Target: RCK C-terminal domain-containing protein from Actinomycetota, possibly one domain of a longer chain: MDVSEVLLPGVGLRYEFTNHEGHLIGVVARRTGDFEVVVYGDDDSDEAWPVFRLNEEEAETLAQILGAPRIAERFADLTREVPGLESGRVELPAGSVYADRPLGHTRARTRTGASVVAIVRGEEVIASPGPQEVLRAGDVLVVIGTDRGITDVVRLLRG
Starting binder, a nanobody numbered sequentially from its first residue: EVQLLESGGGLVQPGGSLRLSCAASGRISNIRAMAWFRQAPGKERELVSEISKRGNLIYADSVKGRFTISRDNSKNTLYLQMNSLKPEDTAVYYCNAILLRGGILREYWGQGTLVTVSS

The predicted pose of the binder on its target:
Amino acid sequence: MDVSEVLLPGVGLRYEFTNHEGHLIGVVARRTGDFEVVVYGDDDSDEAWPVFRLNEEEAETLAQILGAPRIAERFADLTREVPGLESGRVELPAGSVYADRPLGHTRARTRTGASVVAIVRGEEVIASPGPQEVLRAGDVLVVIGTDRGITDVVRLLRG
Amino acid sequence: EVQLLESGGGLVQPGGSLRLSCAASGRISNIRAMAWFRQAPGKERELVSEISKRGNLIYADSVKGRFTISRDNSKNTLYLQMNSLKPEDTAVYYCNAILLRGGILREYWGQGTLVTVSS
């Protein structure tokens, strides 16, 4: 986890990191002892949106809660994960040659080894799309495969 | 906005070396992969080398042992050290990054830097 640190003259320090969902998170540690958590927009905007503020006591409480036994590590031990199999969400870009064409024209499974298991279109989900399913620019394809296969799908869909 | 800027290309004689750099600017999110691609005249763009989030390295067979990909996370810069260059390495070299932004994998390309290997 890479955490960057930025001095805010007269205010304090801002720490920034990207969470696993790809959201840029900022934490402003003020000279007064207060903390402010912000989130940045998905569109590369420098605009930060405050989520909440904490005083020193509240920050200590949150730190204790977050420092509790590593639940994610324990959960991974209890669930069966298939080594090397991952999922990813890939947006069909506006300039893609596959926009307005059937999913099968991508030949994604053959070319990458990865499978498109769903298409998210706005709030609609098209589960288990067949090769005849027509793709639209802006569709988010849910892809299952190896890390390399998913990366290859991203590059494939550009056209 | 994320931008990728390549540098380090140029003219070099066979057997020479070049080091390409790709500076990433803007708000860099979780990096899935960074890579170098190249496109020679009359050919399709091809993967040269890639470094994944997990640190796995991939090299095209034609460059194995001669090229080394690396990344400096503190400067958000990707490098390609190219040694023992051959005329067939002549191409425009492109930086590529796949980032996780808002839960979605997004691809970014640089504009390319020309490498010419000629005697």
């Amino acid at each position: 986890m890479d955490v960057s640190e930025v001095l805010l003259p007269g205010v304090g320090l801002r720490y920034e990191f990207t969470n696993h969902e790809g959201h840029l998170i900022g934490v402003v540690a003020r000279r007064t002892g207060d903390f402010e958590v912000v989130v940045y927009g998905d569109d590369d905007s420098d605009e930060a949106w405050p989520v909440f503020r904490l005083n020193e006591e509240e920050a200590e409480t949150l730190a204790q809660i977050l420092g509790a036994p590593r639940i994610a590590e324990r959960f991974a031990d209890l669930t069966r994960e298939v080594p090397g199999l991952e999922s990813g969400r890939v947006e069909l870009p506006a300039g893609s040659v596959y926009a307005d064409r059937p999913l099968g024209h991508t030949r994604a499974r053959t070319r990458t080894g990865a499978s498109v298991v769903a298409i998210v279109r706005g709030e609609e989900v098209i589960a288990s799309p067949g090769p005849q399913e027509v793709l639209r620019a802006g569709d988010v394809l849910v892809v299952i495969g190896t890390d390399r296969g998913i990366t290859d799908v991203v590059r494939l869909l550009r056209g | 906005e994320v931008q990728l800027l390549e540098s380090g290309g140029g003219l070099v004689q066979p057997g020479g070396s070049l080091r390409l750099s790709c500076a990433a600017s803007g708000r860099i999110s979780n990096i899935r992969a960074m890579a170098w691609f190249r496109q020679a005249p009359g050919k399709e763009r091809e993967l040269v080398s890639e470094i994944s989030k997990r640190g796995n390295l991939i090299y095209a067979d034609s460059v194995k042992g001669r090229f080394t990909i690396s990344r400096d996370n503190s400067k958000n810069t990707l490098y390609l050290q190219m040694n023992s260059l051959k005329p067939e390495d002549t191409a425009v070299y492109y930086c590529n990054a796949i980032l996780l932004r808002g839960g979605i994998l997004r691809e970014y390309w640089g504009q390319g830097t020309l490498v010419t290997v000629s005697s």

Every structure and every verdict on binding below is computed from predicted models; nothing has been measured in the laboratory.

## Round 1: G102A/G103N/Y108F

These substitutions all fall in CDR3. In the starting design, binder G103 pairs backbone to backbone with target E21, G102 only grazes the loop around target G22, and Y108 has no lasting contact. Carrying G102A/G103N/Y108F, the binder is predicted to form an interaction with the target that matches that of the starting design, which stays as the working design. The pose shifts: N103 now pairs through its backbone with target G22 and also packs against R89, while A102 rests on D42. The new contacts probably just replace the old ones.

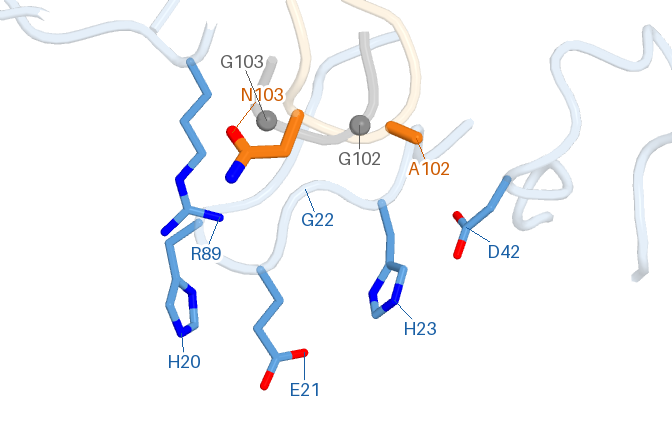
Binder substitutions G102A and G103N near target residues E21, G22, D42 and R89, with old side chains in gray, new ones in orange and target residues in blue. Throughout, dashed lines are the polar contacts of just the one model drawn; the text goes by what most predictions agree on, which may be fewer bonds.

## Round 2: R54Y/L100E

Binder R54, in CDR2, forms a salt bridge with target E86. L100, in CDR3, packs on target G22. When introduced into this binder, R54Y/L100E improves predicted binding to the target, and the pair is carried forward into the working design. Y54 hydrogen-bonds to E86 and packs against both E86 and D147, while E100 has no lasting contact. An aromatic side chain that can also hydrogen-bond may suit this acidic edge, though the pose moves and the two substitutions are not separated.

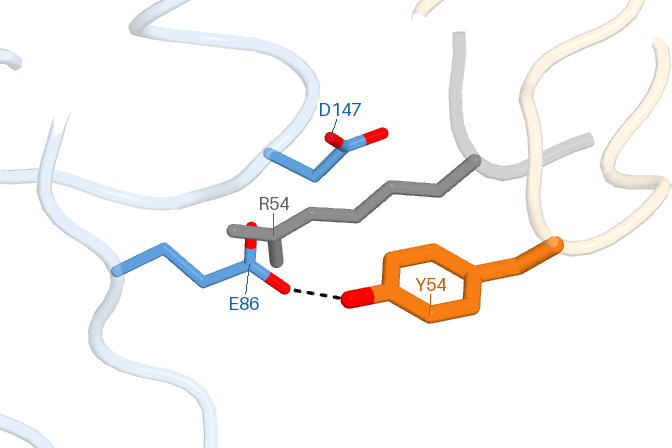
Binder substitution R54Y beside target residues E86 and D147.

## Round 3: R106F/E107Y

Both residues sit late in CDR3 and carry charge. Binder R106 forms a salt bridge with target E91, and E107 forms salt bridges with target R155 and R158. In silico, R106F/E107Y should lower affinity for the target by a wide margin, so the working design is unchanged. The model no longer places the binder reliably, which leaves no new contacts to read. A likely factor is that neither aromatic ring can replace a charge facing its opposite.

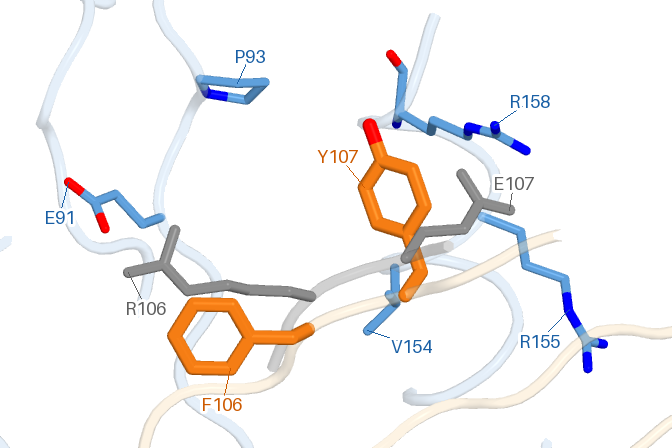
Binder substitutions R106F and E107Y near target residues E91, V154, R155 and R158.

## Round 4: E50R/G103R

Binder E50, in CDR2, forms a salt bridge with target R155, and the backbone of G103, in CDR3, hydrogen-bonds to target R89. With E50R/G103R in place, predicted binding falls steeply, and the working design stays as it was. Again the model settles on no dependable arrangement. Both substitutions bring an arginine to a place where the target already presents one, so repulsion between like charges is a reasonable inference.

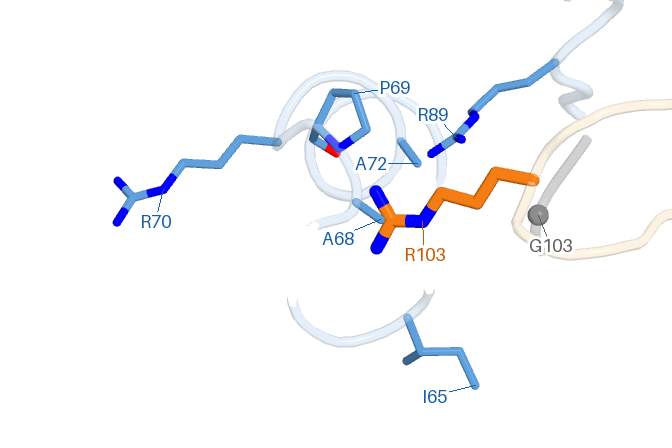
Binder substitution G103R, laid onto the earlier design's pose, with target residues I65, P69, R70 and R89 drawn.

## Round 5: S29D/S52N/K53R

S29, in CDR1, has no lasting contact. In CDR2, S52 only brushes target D147, while K53 forms a salt bridge with target E86. Carrying S29D/S52N/K53R, the binder is predicted to form an interaction with the target that is stronger than that of the working design, and all three substitutions are carried forward. N52 now hydrogen-bonds to D147, and R53 forms salt bridges with both E86 and D147; D29 still touches nothing steadily. The fuller polar and charged contact with these acids probably helps, even though some CDR3 contacts are lost.

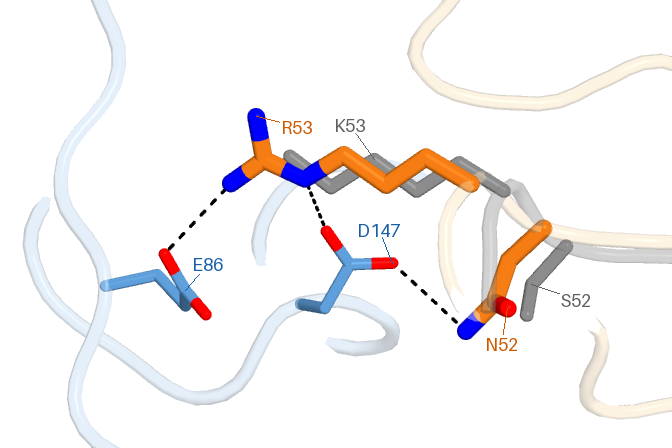
Binder substitutions S52N and K53R facing target residues E86 and D147.

## Round 6: R32M/I98M

Binder R32, in CDR1, forms a salt bridge with target D147 and hydrogen-bonds to the backbone of S87. I98, in CDR3, packs on target V154 and R155. When introduced into this binder, R32M/I98M strongly impairs predicted binding to the target, and the working design is kept. M32 packs on D147 and I150, and M98 reaches T151 as well as V154 and R155. Direct packing therefore survives, but the N52 hydrogen bond to D147 disappears, as does Y54's packing on E86. Those polar losses may contribute; the contacts do not fully explain so large a drop.

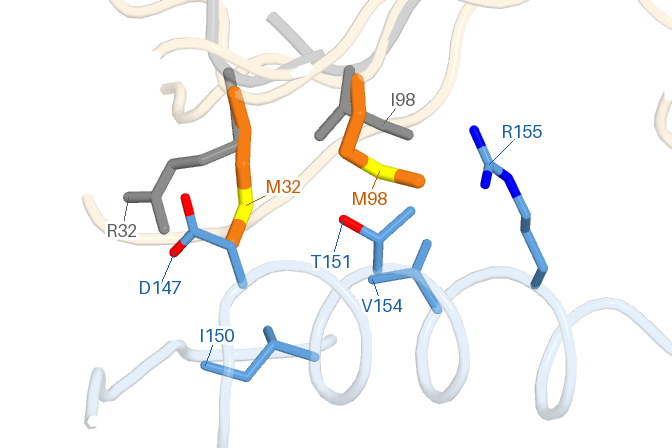
Binder substitutions R32M and I98M, with the old binder laid onto the new pose, near target residues D147, I150, T151, V154 and R155.

## Round 7: N52I/R53K

These neighbours in CDR2 both face acids: binder N52 hydrogen-bonds to target D147, and R53 forms salt bridges with target E86 and D147. In silico, N52I/R53K should lower affinity for the target, so neither substitution is kept. I52 packs on D147 and R148, and K53 has only marginal contact with D147. The R32 salt bridge to D147 and the Y54 hydrogen bond to E86 are lost too. Trading polar contact for nonpolar packing probably suits this charged surface poorly.

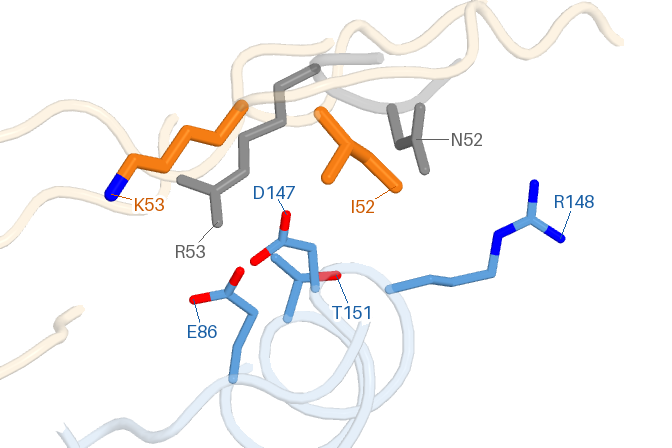
Binder substitutions N52I and R53K near target residues E86, D147, R148 and T151.

## Round 8: L105P/R106P

In CDR3, binder L105 pairs backbone to backbone with target R89 and packs on V90 and V154. Its neighbour R106 forms a salt bridge with target E91. With L105P/R106P in place, predicted binding drops sharply, and the working design stands. The model gives no trustworthy placement. Proline restricts backbone hydrogen bonding, so the pairing with the target strand is probably disturbed, and the charge facing E91 is gone as well.

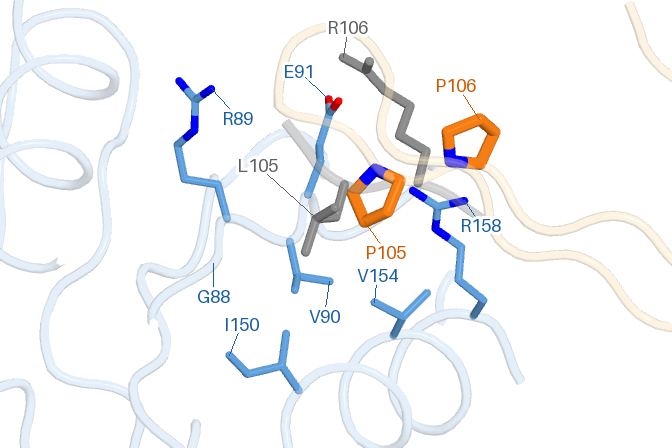
Binder substitutions L105P and R106P along target residues R89, V90, E91 and V154.

## Round 9: R32F/R101L/I104V

Binder R32, in CDR1, forms a salt bridge with target D147 and hydrogen-bonds to the backbone of S87. In CDR3, R101 has no lasting contact and I104 packs on target E91. Carrying R32F/R101L/I104V, the binder is predicted to form an interaction with the target that is stronger than that of the working design, and the trio is carried forward. F32 packs on D147, I150 and T151, V104 touches E91 and V140, and L105 extends its backbone pairing to E91. Aromatic packing at position 32 may compensate for the lost charge, but its share of the gain is not isolated.

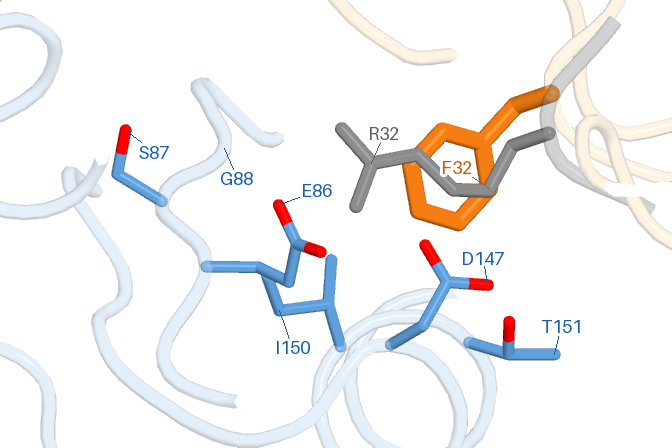
Binder substitution R32F near target residues S87, D147, I150 and T151.

## Round 10: F32N/I98Y

Binder F32 packs on target D147, I150 and T151, and I98, in CDR3, packs on target T151, V154 and R155. When introduced into this binder, F32N/I98Y impairs predicted binding to the target severely, and the working design remains. N32 keeps only a hydrogen bond to D147. Y98 packs on T151 and V154 and hydrogen-bonds to R155. Salt bridging from E50 to R155 and the N52 bond to D147 also vanish. Small, polar N32 probably cannot replace the ring's nonpolar packing.

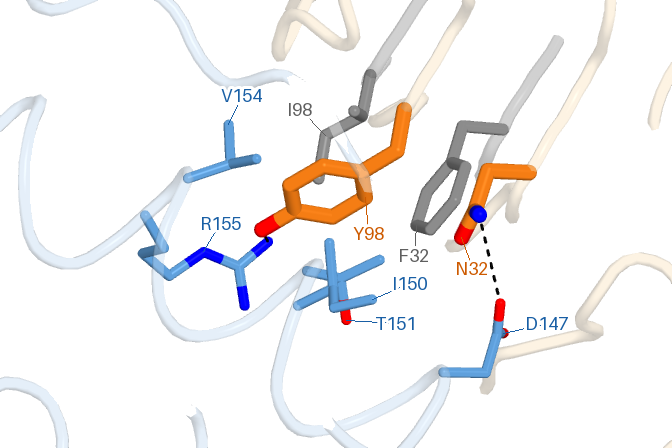
Binder substitutions F32N and I98Y near target residues D147, I150, T151, V154 and R155.

## Round 11: N52Y/I98D/V104W

Binder N52 hydrogen-bonds to target D147, I98 packs on target T151, V154 and R155, and V104 packs on target E91 and V140. In silico, N52Y/I98D/V104W should lower affinity for the target greatly, so the working design is retained. No reliable interface emerges from the model. An acid at position 98 is likely a poor match for nonpolar V154, but the substitutions arrive together and the blame cannot be divided.

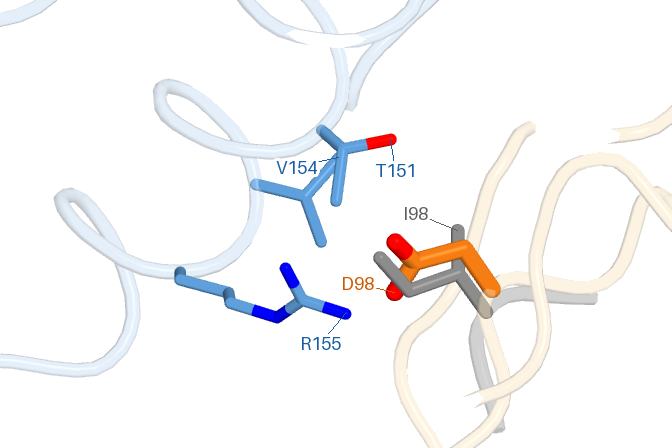
Binder substitution I98D near target residues T151, V154 and R155.

## Round 12: I98P/G103R

Both substitutions are in CDR3. Binder I98 packs on target T151, V154 and R155, while G103 makes only slight contact with target R89. With I98P/G103R in place, predicted binding falls, and the working design is not altered. P98 still packs on V154 and R155 but no longer on T151, R103 gains little at R89, and F32 loses its packing on D147 and T151. Reduced nonpolar packing is the likeliest reason.

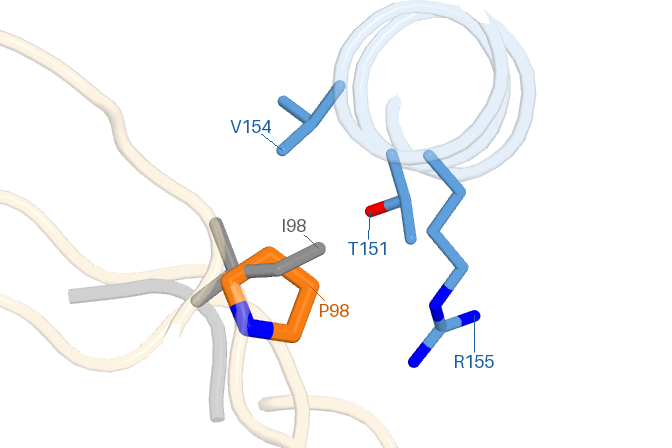
Binder substitution I98P near target residues T151, V154 and R155.

## Round 13: N52L/Y54R

In CDR2, binder N52 hydrogen-bonds to target D147, and Y54 hydrogen-bonds to target E86 while packing on D147. Carrying N52L/Y54R, the binder is predicted to form an interaction with the target that matches that of the working design, which is left unchanged. L52 packs on D147 and R148, and R54 forms salt bridges with E86 and D147. The added charge may offset the lost hydrogen bonds and some weakened CDR3 contacts.

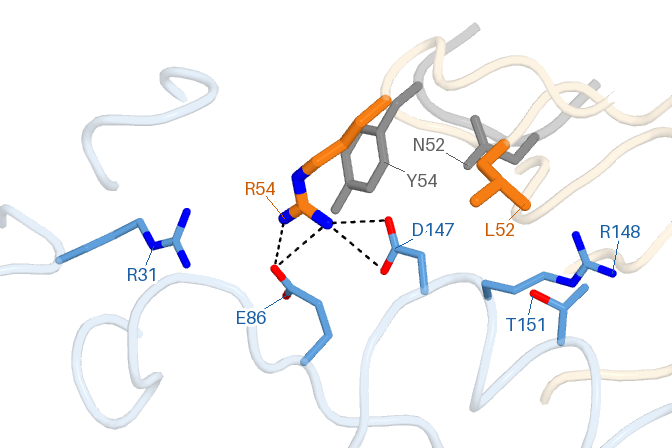
Binder substitutions N52L and Y54R near target residues E86, D147 and R148.

## Round 14: F32R/N52D/L105G

Binder F32 packs on target D147, I150 and T151, and N52 hydrogen-bonds to D147. L105 pairs through its backbone with target R89 and E91 while its side chain packs on R89, V90 and V154. When introduced into this binder, F32R/N52D/L105G impairs predicted binding to the target heavily, and the working design holds. R32 regains a salt bridge with D147, but D52 sets a like charge near that same acid. G105 keeps the backbone pairing without the side-chain packing. Repulsion and lost nonpolar contact could both contribute.

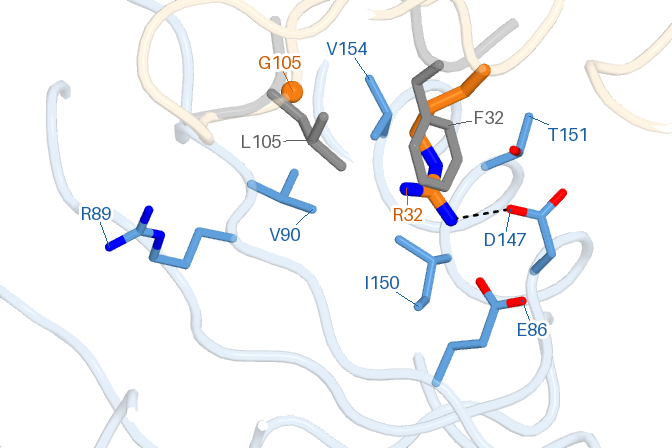
Binder substitutions F32R and L105G near target residues R89, V90, D147, I150 and V154.

## Round 15: N52H/V104W/L105W

Binder N52 hydrogen-bonds to target D147, V104 packs on target E91 and V140, and L105 combines backbone pairing to R89 and E91 with packing on R89, V90 and V154. In silico, N52H/V104W/L105W should lower affinity for the target markedly, so the working design carries on. H52 moves to R148 and T151, W104 packs on R89 and V140, and W105 swings to E86, G88, D147 and I150. F32 loses I150 and T151. The bulky tryptophans probably crowd out a better-fitting arrangement.

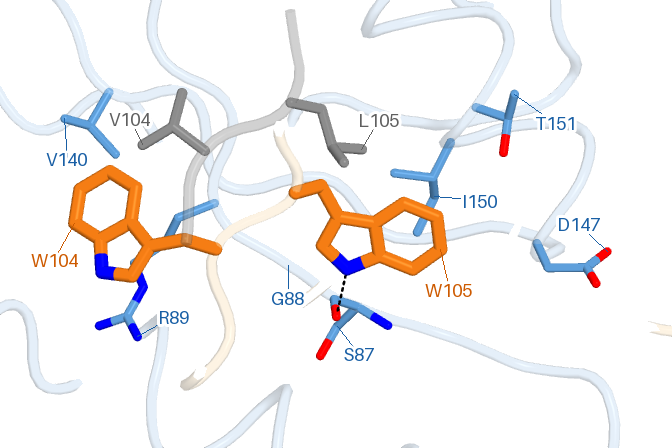
Binder substitutions V104W and L105W near target residues S87, R89, V140, D147 and I150.

## Round 16: F32N/R53H

Binder F32 packs on target D147, I150 and T151, and R53 forms salt bridges with target E86 and D147. With F32N/R53H in place, predicted binding declines, and the working design is preserved. N32 hydrogen-bonds to T151, and H53 hydrogen-bonds to D147. These polar contacts probably do not repay the lost aromatic packing and the arginine's charge pairing.

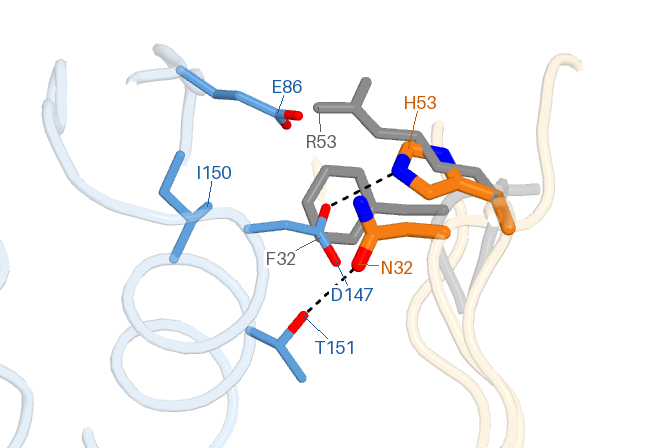
Binder substitutions F32N and R53H near target residues E86, D147, I150 and T151.

## Round 17: Y54N/L105E/E107F

Binder Y54 hydrogen-bonds to target E86 and packs on D147. L105 pairs through its backbone with target R89 and E91 and packs on R89, V90 and V154, while E107 forms a salt bridge with target R155. Carrying Y54N/L105E/E107F, the binder is predicted to form an interaction with the target that is far weaker than that of the working design. N54 touches nothing steadily, E105 keeps its backbone pairing but packs only on V90, and F107 packs on V90, P93, V154, L157 and R158. The pose shifts. F107's new packing apparently cannot make up for the lost polar and charged contacts.

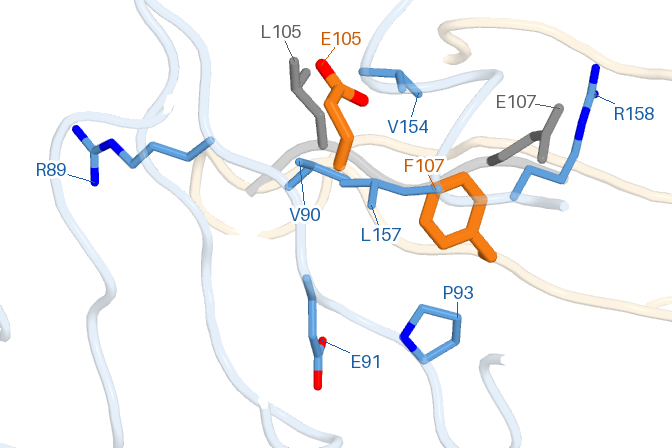
Binder substitutions L105E and E107F near target residues R89, V90, V154, L157 and R158.

## Overall best design

The best design is the one carried forward from round 9. It combines S29D, R32F, S52N, K53R, R54Y, L100E, R101L and I104V, and its predicted binding is far better than that of the starting design.

Final binder: EVQLLESGGGLVQPGGSLRLSCAASGRIDNIFAMAWFRQAPGKERELVSEINRYGNLIYADSVKGRFTISRDNSKNTLYLQMNSLKPEDTAVYYCNAILELGGVLREYWGQGTLVTVSS

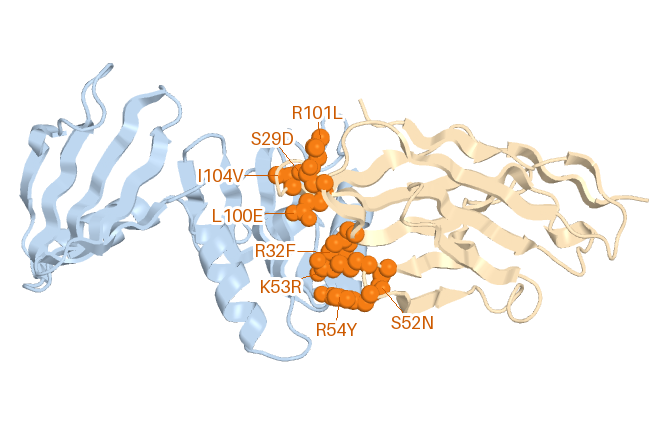
The whole final complex, with the target in pale blue, the binder in pale orange and the side chains that differ from the start as orange spheres.

## What this target wants from a binder

The predictions favor a binder that matches a mixed surface: acids at target E86, E91 and D147, bases at R148 and R155, and nonpolar ground around V90, I150 and V154.

Against E86 and D147, CDR2 does best with N52, R53 and Y54. Arginine at 54 is tolerated alongside N52L, but an acid at 52 risks repulsion from D147. At position 32, phenylalanine belongs to the best design and arginine serves in earlier ones; asparagine appears only in weaker combinations.

Binder E50 and E107 answer the target's arginines, and R106 answers E91. Every combination that removes one of these charges is predicted to bind much worse, though none tests a charge alone.

In CDR3, I98 and L105 supply nonpolar packing, and L105 adds backbone pairing with the target strand. No replacement tried at either position helps, but each comes with other substitutions. V104 is a modest nonpolar contact, and tryptophan there appears only in failing groups. Arginine at 103, near target R89, is also best avoided.

Positions 29, 100 and 101 lack lasting contacts in the final design, so the value of their substitutions remains unresolved.